# Mutating a nanobody against a DUF5615 domain-containing protein

The target was a DUF5615 domain-containing protein from Haloferacales.

Target sequence: MFGEFTEDAELLAWCGEHGVALMTNNARDFEELHREIDHAGLLLYYDQNRPDEDPEGLARVVDEVFTQYGATDIENEVVDLDEWYDWLHG

Starting nanobody, numbered sequentially along the chain: EVQLVESGGGVVQPGGSLRLSCAASGFSFRVAFMYWYRQAAGIERELIARIFPLGEADYVDSVKGRFTISRDNSENTMYLQMNSLRAEDTGLYYCAARFWDLSYGGTQEYWGQGTLVTVSS

Modelled complex:
């Protein structure tokens, strides 16, 4: 528990320090950290198989998010990649 | 607490215009997908317009060209400009928001209480 929580906190902080958004399907682990740690954006998706099933579609979604927001406009935000996916592909 | 409050509804003659507002609080508005729905008496609520977090919009055919959805992320407010109103546009207009709510572990949809639009001669 402590080791895993600490590791997630260090990852999110590292991403924030380097201006790198964090893409994950593991939203639960980041719930408290999101409120406590400045970060460069959390890009969340639900289906852990999505990167394997449709990597090109996911890449287009991520590209569109950064096109719309720019690199710094999603700092400390939670972005719903599933909703973006549905809008762009449905 | 998530809140969506619609305003701007009223009575207008055919061919007239109204502008609806949806004031949002309790979530990060600029990452939320926003929607206008309407519900006529005896009919299921229908989606009429939707807008991406930073401005790209989509409409159903029946309102395309007459209605314009927009958002002002600095004021946490979405708008619906309704022009060339017709009797069939009468109904209760709802705003809705969809975003990933970390407390619920996924996409959640929140609704306002609606604002009434009546188009009548």
């Amino acid at each position: 528990m402590f080791g895993e929580f600490t590791e997630d906190a260090e990852l999110l902080a590292w991403c924030g320090e380097h201006g790198v958004a964090l893409m994950t399907n593991n939203a639960r682990d980041f719930e408290e950290l999101h409120r406590e740690i400045d970060h460069a954006g959390l890009l969340l998706y639900y289906d852990q198989n999505r990167p394997d099933e449709d990597p090109e579609g996911l890449a287009r979604v991520v590209d569109e998010v950064f096109t719309q927001y720019g690199a710094t406009d999603i700092e400390n935000e939670v972005v719903d990649l599933d909703e973006w996916y549905d809008w762009l592909h449905g | 607490e998530v809140q969506l409050v619609e305003s701007g509804g009223g009575v207008v003659q055919p061919g007239g215009s109204l502008r609806l507002s949806c004031a949002a609080s309790g979530f990060s508005f600029r990452v939320a997908f926003m929607y206008w729905y309407r519900q006529a008496a005896g009919i299921e609520r229908e989606l009429i317009a939707r807008i991406f977090p930073l401005g790209e919009a989509d409409y159903v055919d029946s309102v395309k060209g007459r209605f314009t959805i927009s958002r002002d992320n600095s004021e946490n407010t979405m708008y619906l400009q309704m022009n060339s109103l017709r009797a069939e546009d009468t109904g209760l207009y709802y705003c809705a928001a969809r975003f990933w709510d970390l407390s619920y572990g996924g996409t959640q949809e929140y609704w306002g209480q609606g604002t009434l639009v009546t188009v009548s001669s």

All structures and effects on binding below are a prediction model's estimates, presumably reasonable but never measured.

## 1. Ser103His

Ser103His, in the binder's CDR3, underperformed the starting design in silico. Serine had only grazed target Glu31 and Arg35, and the histidine variant could not be placed reliably, so the contacts did not explain the loss.

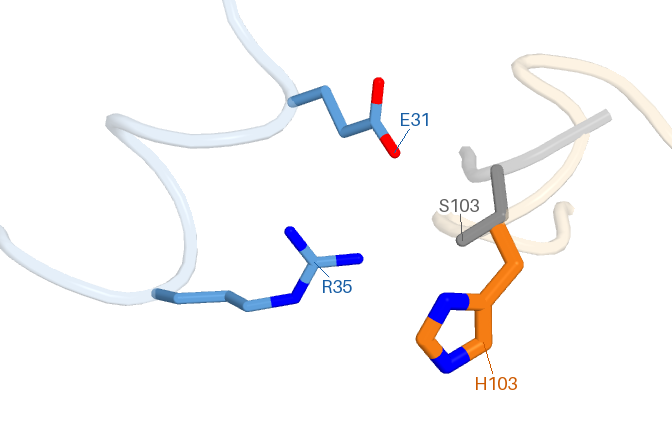
Ser103His laid onto the earlier design's pose, with the old side chain gray, the new one orange and target Glu31 and Arg35 blue. In every panel, a dashed line is a polar contact in that particular model; the description keeps to bonds found in a majority of the models.

## 2. Arg50Gly

The CDR2 mutation Arg50Gly underperformed the running best by a wide margin in silico. Arginine had rested against target Trp87, and with glycine no dependable pose emerged. Removing the side chain probably uncovered the indole ring and may also have loosened the binder's backbone.

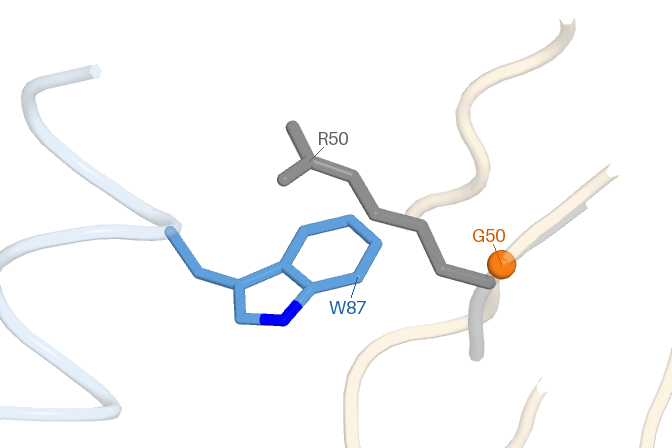
Arg50Gly beside target Trp87.

## 3. Arg30Ser/Leu54Pro

Arg30Ser/Leu54Pro, spanning CDR1 and CDR2, roughly matched the running best in silico and was not kept. Binder Ser30 retained the backbone hydrogen bond to target Tyr69 but lost arginine's contacts with target Asp73 and Glu77, including the Glu77 salt bridge. Proline touched target Gln68 without reaching Tyr69, and binder Phe52 left target Leu88. The salt bridge therefore looked dispensable, unless proline compensated for it.

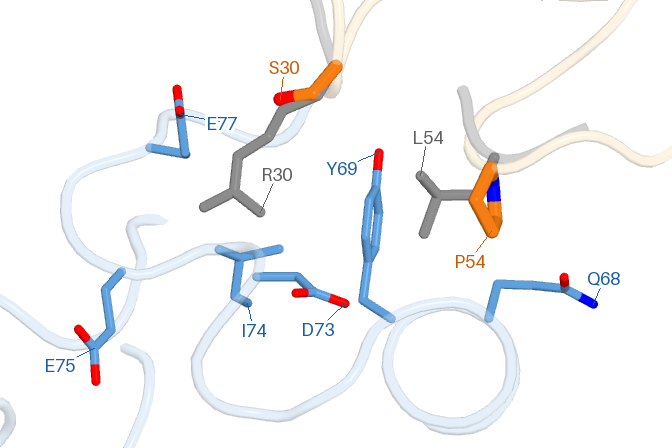
Arg30Ser/Leu54Pro with target Gln68, Tyr69, Asp73 and Glu77.

## 4. Phe99His

With Phe99His in CDR3, the candidate underperformed heavily in silico. Phenylalanine had made only glancing contact with target Asp80, too little to explain the result, and the variant had no reliable pose. The hydrophobic ring may have supported the loop's own shape.

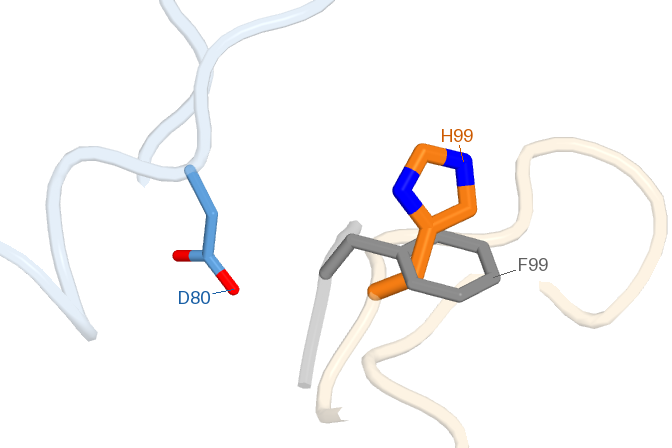
Phe99His near target Asp80.

## 5. Phe33Trp/Leu54Tyr

Phe33Trp/Leu54Tyr underperformed the running best in silico. Binder Phe33, in CDR1, had nestled among target Glu83, Trp84 and Trp87, while binder Leu54 lay against target Gln68 and Tyr69. The new complex was too uncertain to read. Both replacements were larger, so crowding was plausible, but neither could be blamed individually.

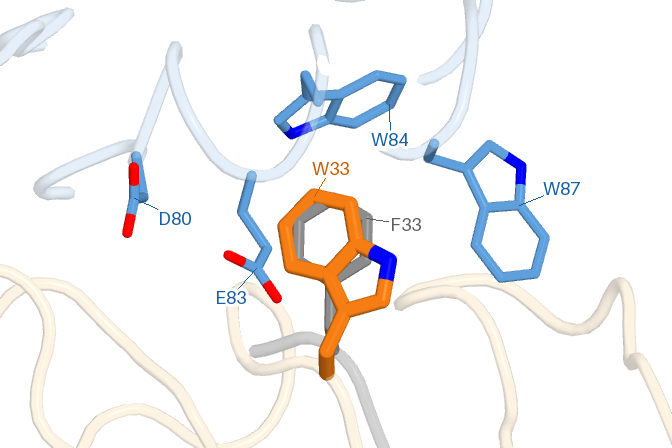
Phe33Trp with target Asp80, Glu83, Trp84 and Trp87.

## 6. Arg30Ser/Trp100Tyr

The candidate carrying Arg30Ser/Trp100Tyr greatly underperformed in silico. In CDR3, Trp100 had occupied a largely hydrophobic patch formed by target Ala27, Leu44, Tyr45, Tyr46, Val78 and Asp80. No trustworthy pose showed what tyrosine did there. Because Arg30Ser had been tolerated in candidate 3, suspicion fell on the tyrosine, whose hydroxyl might have been costly to bury, though it was not tested alone.

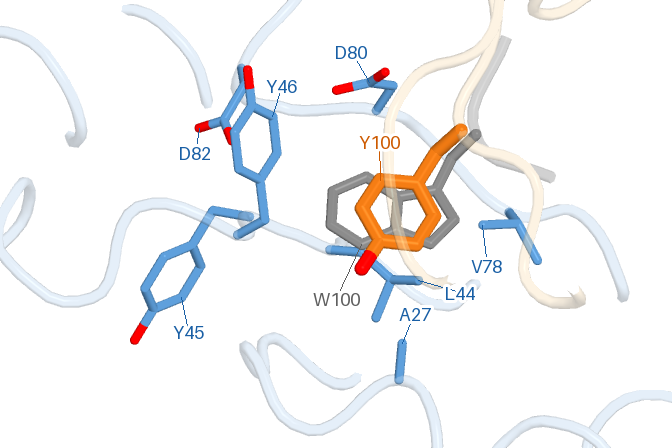
Trp100Tyr among target Ala27, Leu44, Tyr45, Tyr46, Val78 and Asp80.

## 7. Tyr35Trp/Ser103Asn

Tyr35Trp/Ser103Asn came out about level with the running best in silico and was set aside. Binder Tyr35, in CDR1, had hydrogen-bonded to target Glu83 and leaned on Trp87, whereas neither new residue held a consistent contact.

Elsewhere, binder Glu56 gained a hydrogen bond to target Gln68, and binder Arg98 stopped packing against target Glu83. Binder Trp100 traded target Ala27 and Tyr45 for contact with Glu31 and a hydrogen bond to Tyr46. These gains and losses may have cancelled.

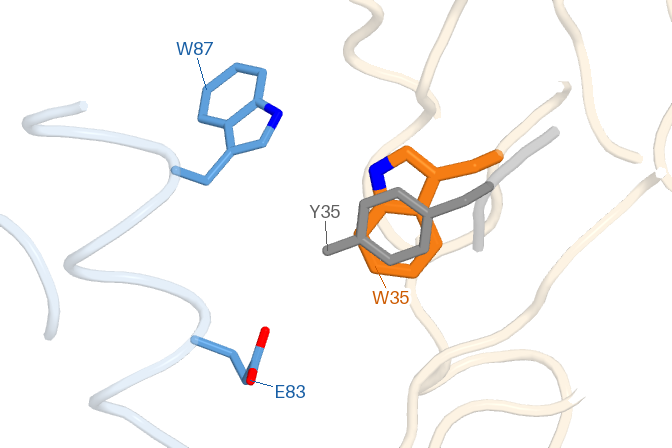
Tyr35Trp beside target Glu83 and Trp87.

## 8. Arg30Gly/Thr107Ser

In silico, Arg30Gly/Thr107Ser underperformed the running best. Binder Arg30 had engaged target Tyr69, Asp73 and Glu77, and Thr107 in CDR3 had hydrogen-bonded to target Asp80. The variant's placement was uncertain. Glycine and serine both allow more backbone freedom than the residues they replaced, so looser loops were one possible cause.

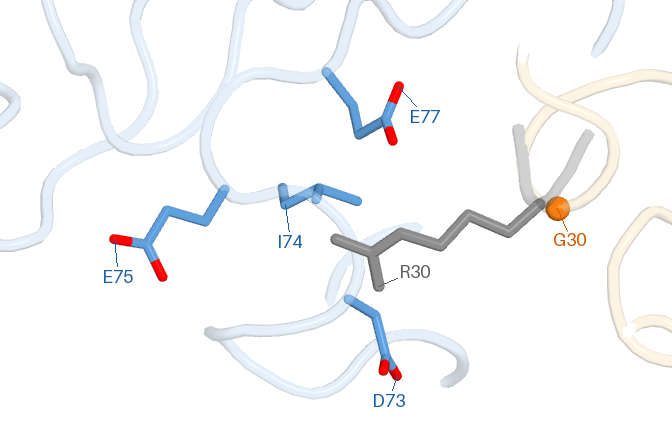
Arg30Gly with target Asp73, Ile74, Glu75 and Glu77.

## 9. Leu54Phe

Leu54Phe made little difference in silico, and the starting design remained the running best. The ring kept leucine's contact with target Gln68 but exchanged Tyr69 for Trp84. Binder Pro53 lost its own contact with that tryptophan, and binder Glu56 no longer sat near the like-charged target Glu64. The extra bulk seemed mainly to redistribute the packing.

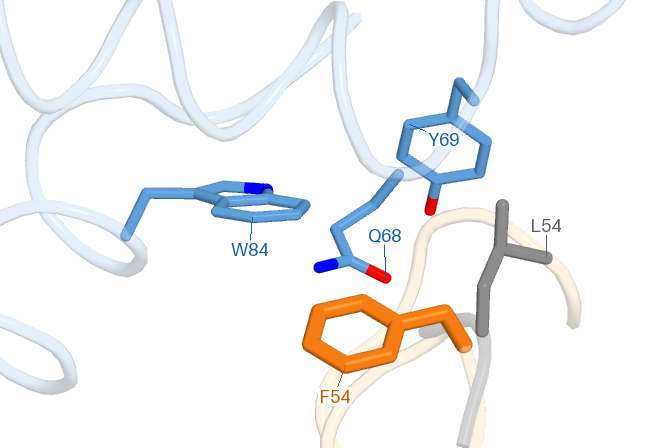
Leu54Phe with target Gln68, Tyr69 and Trp84.

## 10. Val31Thr/Glu56His

Val31Thr/Glu56His underperformed badly in silico. Val31 in CDR1 had packed against target Glu77, and Glu56 in CDR2 had lain close to target Glu64. Removing that repulsion might have been expected to help, but with no credible pose and both mutations made together, the loss went unexplained.

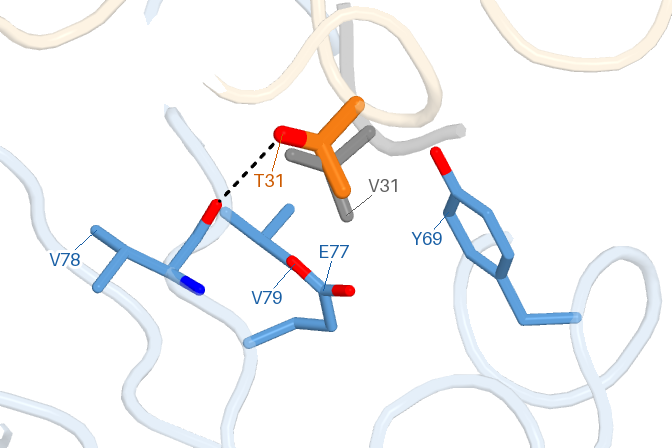
Val31Thr with target Tyr69, Glu77, Val78 and Val79.

## 11. Arg30Ile/Leu54Lys

Arg30Ile/Leu54Lys outperformed the starting design in silico and became the running best. Isoleucine gave up arginine's hydrogen bond to target Asp73 and salt bridge to Glu77, but kept the backbone hydrogen bond to target Tyr69 and now packed against that residue.

Lysine preserved leucine's contacts with target Gln68 and Tyr69 and added a salt bridge to Asp73. A hydrocarbon stem with a positive tip plausibly suited this acidic edge of the site, although the credit belonged to the pair.

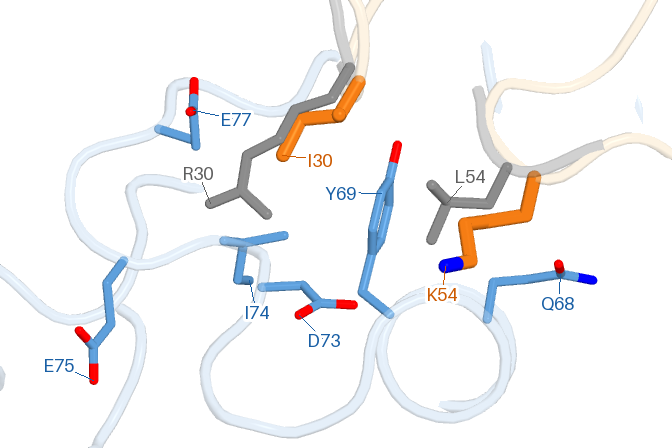
Arg30Ile/Leu54Lys with target Gln68, Tyr69, Asp73 and Glu77.

## 12. Trp100Phe

Added to the new running best, Trp100Phe underperformed in silico. The smaller ring still met target Ala27, Leu44, Val78 and Asp80 but no longer reached Tyr45 or Tyr46. A backbone hydrogen bond to target Asp80 appeared, and binder Leu102 picked up target Ala27. In this background, those gains apparently did not repay the lost aromatic packing.

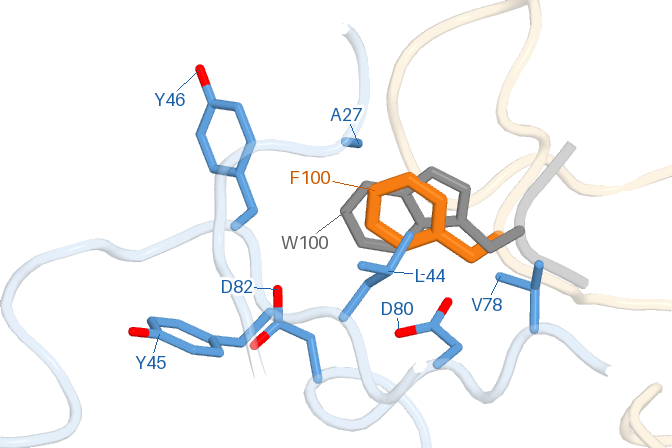
Trp100Phe among target Ala27, Leu44, Tyr45, Tyr46, Val78 and Asp80.

## 13. Phe52Asn

The CDR2 mutation Phe52Asn outperformed the running best in silico and was carried forward. Phenylalanine had touched target Trp84, Trp87 and Leu88, and asparagine kept only the tryptophans. No new contact accounted for the gain. A compact polar side chain may simply have fitted more comfortably beside those large rings.

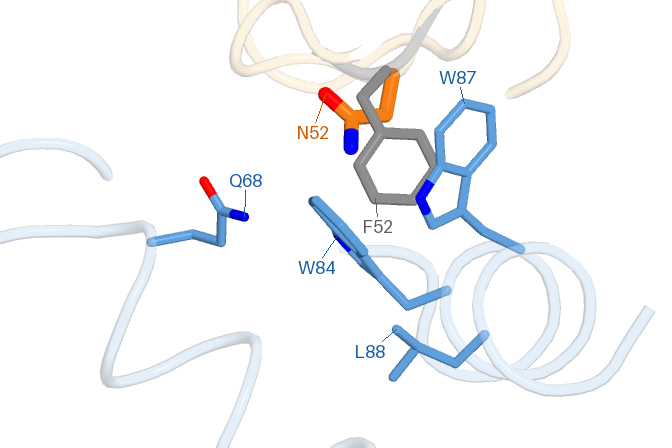
Phe52Asn with target Gln68, Trp84, Trp87 and Leu88.

## 14. Ile51Thr/Phe99Val

Ile51Thr/Phe99Val, in CDR2 and CDR3, underperformed by a large margin in silico. Binder position 51 only skimmed target Trp87 with either residue, and valine lost phenylalanine's faint contact with target Asp80. Nearby, binder Trp100 shifted from target Tyr45 and Asp80 toward Glu31, and binder Leu102 left target His34. Together with candidate 4, this suggested that Phe99 braced CDR3, though Ile51Thr could also have contributed.

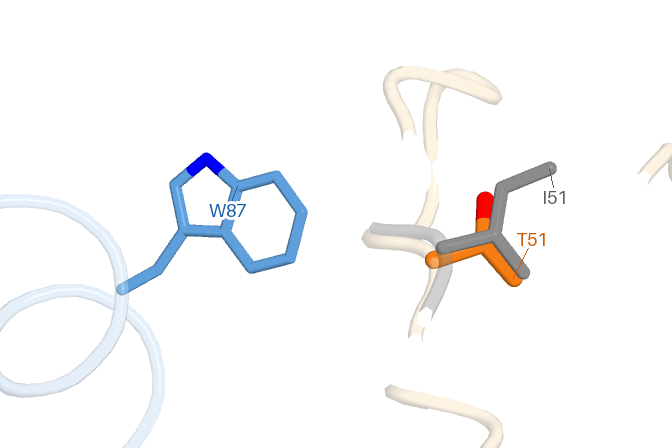
Ile51Thr near target Trp87.

## 15. Pro53Met

With Pro53Met in CDR2, the candidate underperformed in silico. Methionine kept proline's contact with target Trp84 and also reached Tyr69. Binder Ile30 moved from target Glu77, which it touched in the running best, to Asp73, and binder Lys54 gained a backbone hydrogen bond to target Gln68.

Farther away, binder Tyr35 lost its hydrogen bond to target Glu83, and binder Trp100 swapped target Ala27 for Glu31. Such scattered changes suggested that proline's rigidity had helped to seat the binder.

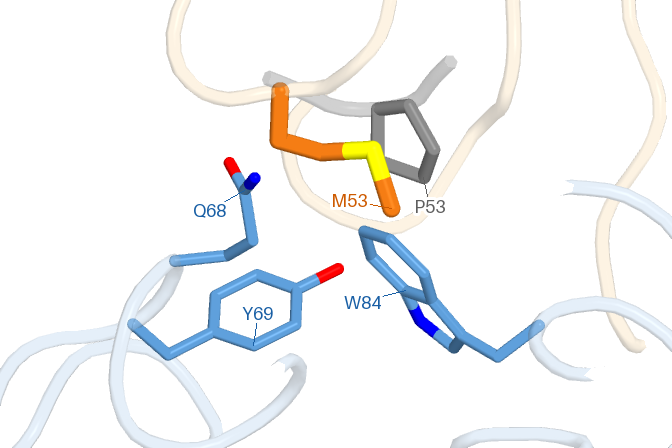
Pro53Met with target Gln68, Tyr69 and Trp84.

## 16. Lys54Asn/Arg98Asn

Lys54Asn/Arg98Asn performed much like the running best in silico and was not adopted. Binder Asn54 still touched and hydrogen-bonded to target Gln68 but lost Tyr69. In CDR3, Asn98 replaced the salt bridge to target Glu83 with a hydrogen bond, and binder Thr107 gained contact with the same glutamate. Neutral polar groups thus seemed able to stand in for these positive charges.

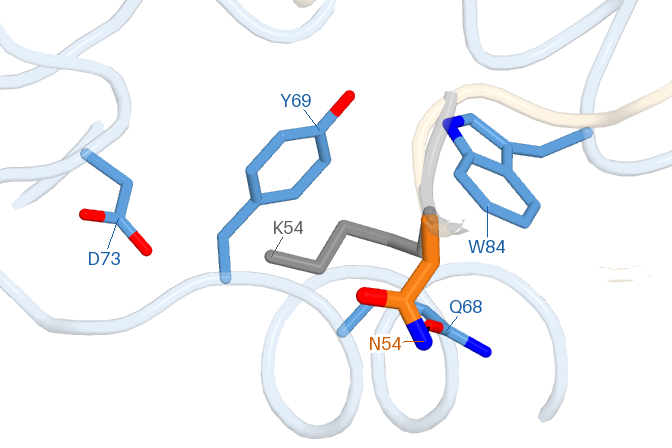
Lys54Asn with target Gln68, Tyr69, Asp73 and Trp84.

## 17. Trp100Phe/Ser103His

Trp100Phe/Ser103His outperformed the running best in silico, and both mutations were kept. Binder Phe100 lost target Tyr46 but held Ala27, Leu44, Tyr45, Val78 and Asp80, along with the backbone hydrogen bond to Asp80 that tryptophan also made in this background. Histidine packed against and hydrogen-bonded to target Glu31, which serine had scarcely reached. Binder Leu102 gained target Ala27 and Leu44.

Each mutation had underperformed alone, in candidates 1 and 12. The smaller ring may have let the loop settle so that histidine could reach its partner. However, those earlier candidates lacked Phe52Asn, and the first also lacked Arg30Ile/Leu54Lys, so the background could have mattered too.

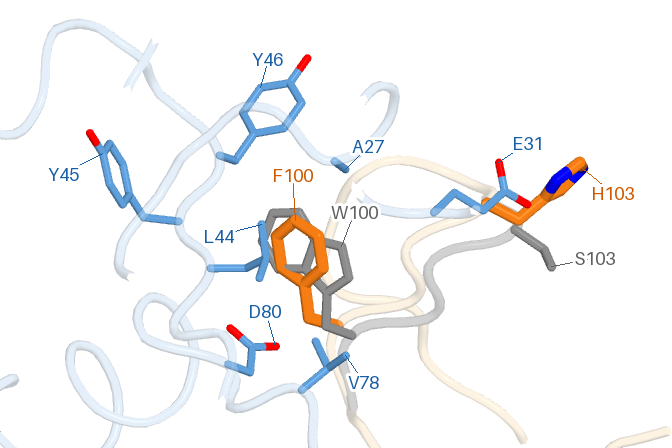
Trp100Phe/Ser103His with target Ala27, Glu31, Leu44, Tyr45, Tyr46, Val78 and Asp80.

## 18. Ile30Leu/Pro53Leu

Ile30Leu/Pro53Leu underperformed sharply in silico. Binder Ile30 had made a backbone hydrogen bond to target Tyr69 and lain against Glu77, while binder Pro53 rested on target Trp84. The variant gave no convincing pose. The result fitted the preference for proline seen in candidate 15, but the altered branching at position 30 could not be excluded as a cause.

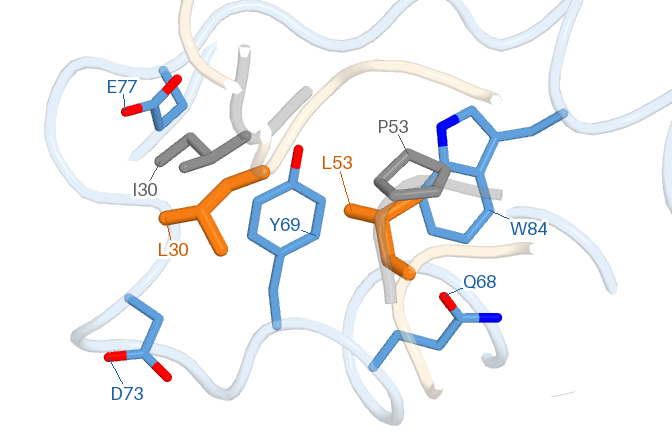
Ile30Leu/Pro53Leu with target Gln68, Tyr69, Asp73, Glu77 and Trp84.

## The resulting design

Candidate 17 was the overall best. It carried Arg30Ile/Phe52Asn/Leu54Lys/Trp100Phe/Ser103His and far outperformed the starting design in silico, with an interface predicted at moderate confidence.

Final sequence: EVQLVESGGGVVQPGGSLRLSCAASGFSFIVAFMYWYRQAAGIERELIARINPKGEADYVDSVKGRFTISRDNSENTMYLQMNSLRAEDTGLYYCAARFFDLHYGGTQEYWGQGTLVTVSS

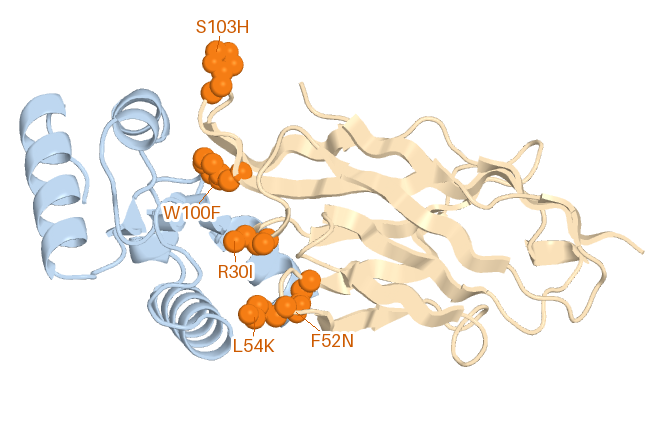
The whole final complex, with the target pale blue, the binder pale orange and the side chains that differ from the start as orange spheres.

## What the predictions favored

The predictions favored hydrophobic CDR3 side chains over target Ala27, Leu44, Tyr45 and Val78, supplied by binder Phe100 and Leu102. Phenylalanine improved on tryptophan only in the candidate that also had binder His103. Around this patch, the target's acids took polar partners: Glu31 paired with binder His103, Glu77 with binder Ser28, Asp80 with binder Thr107, and Glu83 with binder Tyr35 and Arg98.

Target Trp84 and Trp87 formed another packing surface, covered mainly by binder Phe33, Arg50, Asn52 and Pro53. Here the models preferred a long side chain to glycine at position 50, a small amide to an aromatic ring at 52, and proline at 53. Near target Gln68, Tyr69 and Asp73, they favored binder Ile30 together with Lys54, although several residues were tolerated at 54 and individual salt bridges appeared replaceable.

The clearest things to avoid were stripping the side chain from binder Arg50 and replacing binder Pro53 or Phe99, the last despite its minimal contact with the target. Trp100Tyr, Phe33Trp, Arg30Gly and Val31Thr also warranted caution, but each was seen only as part of a pair that underperformed in silico.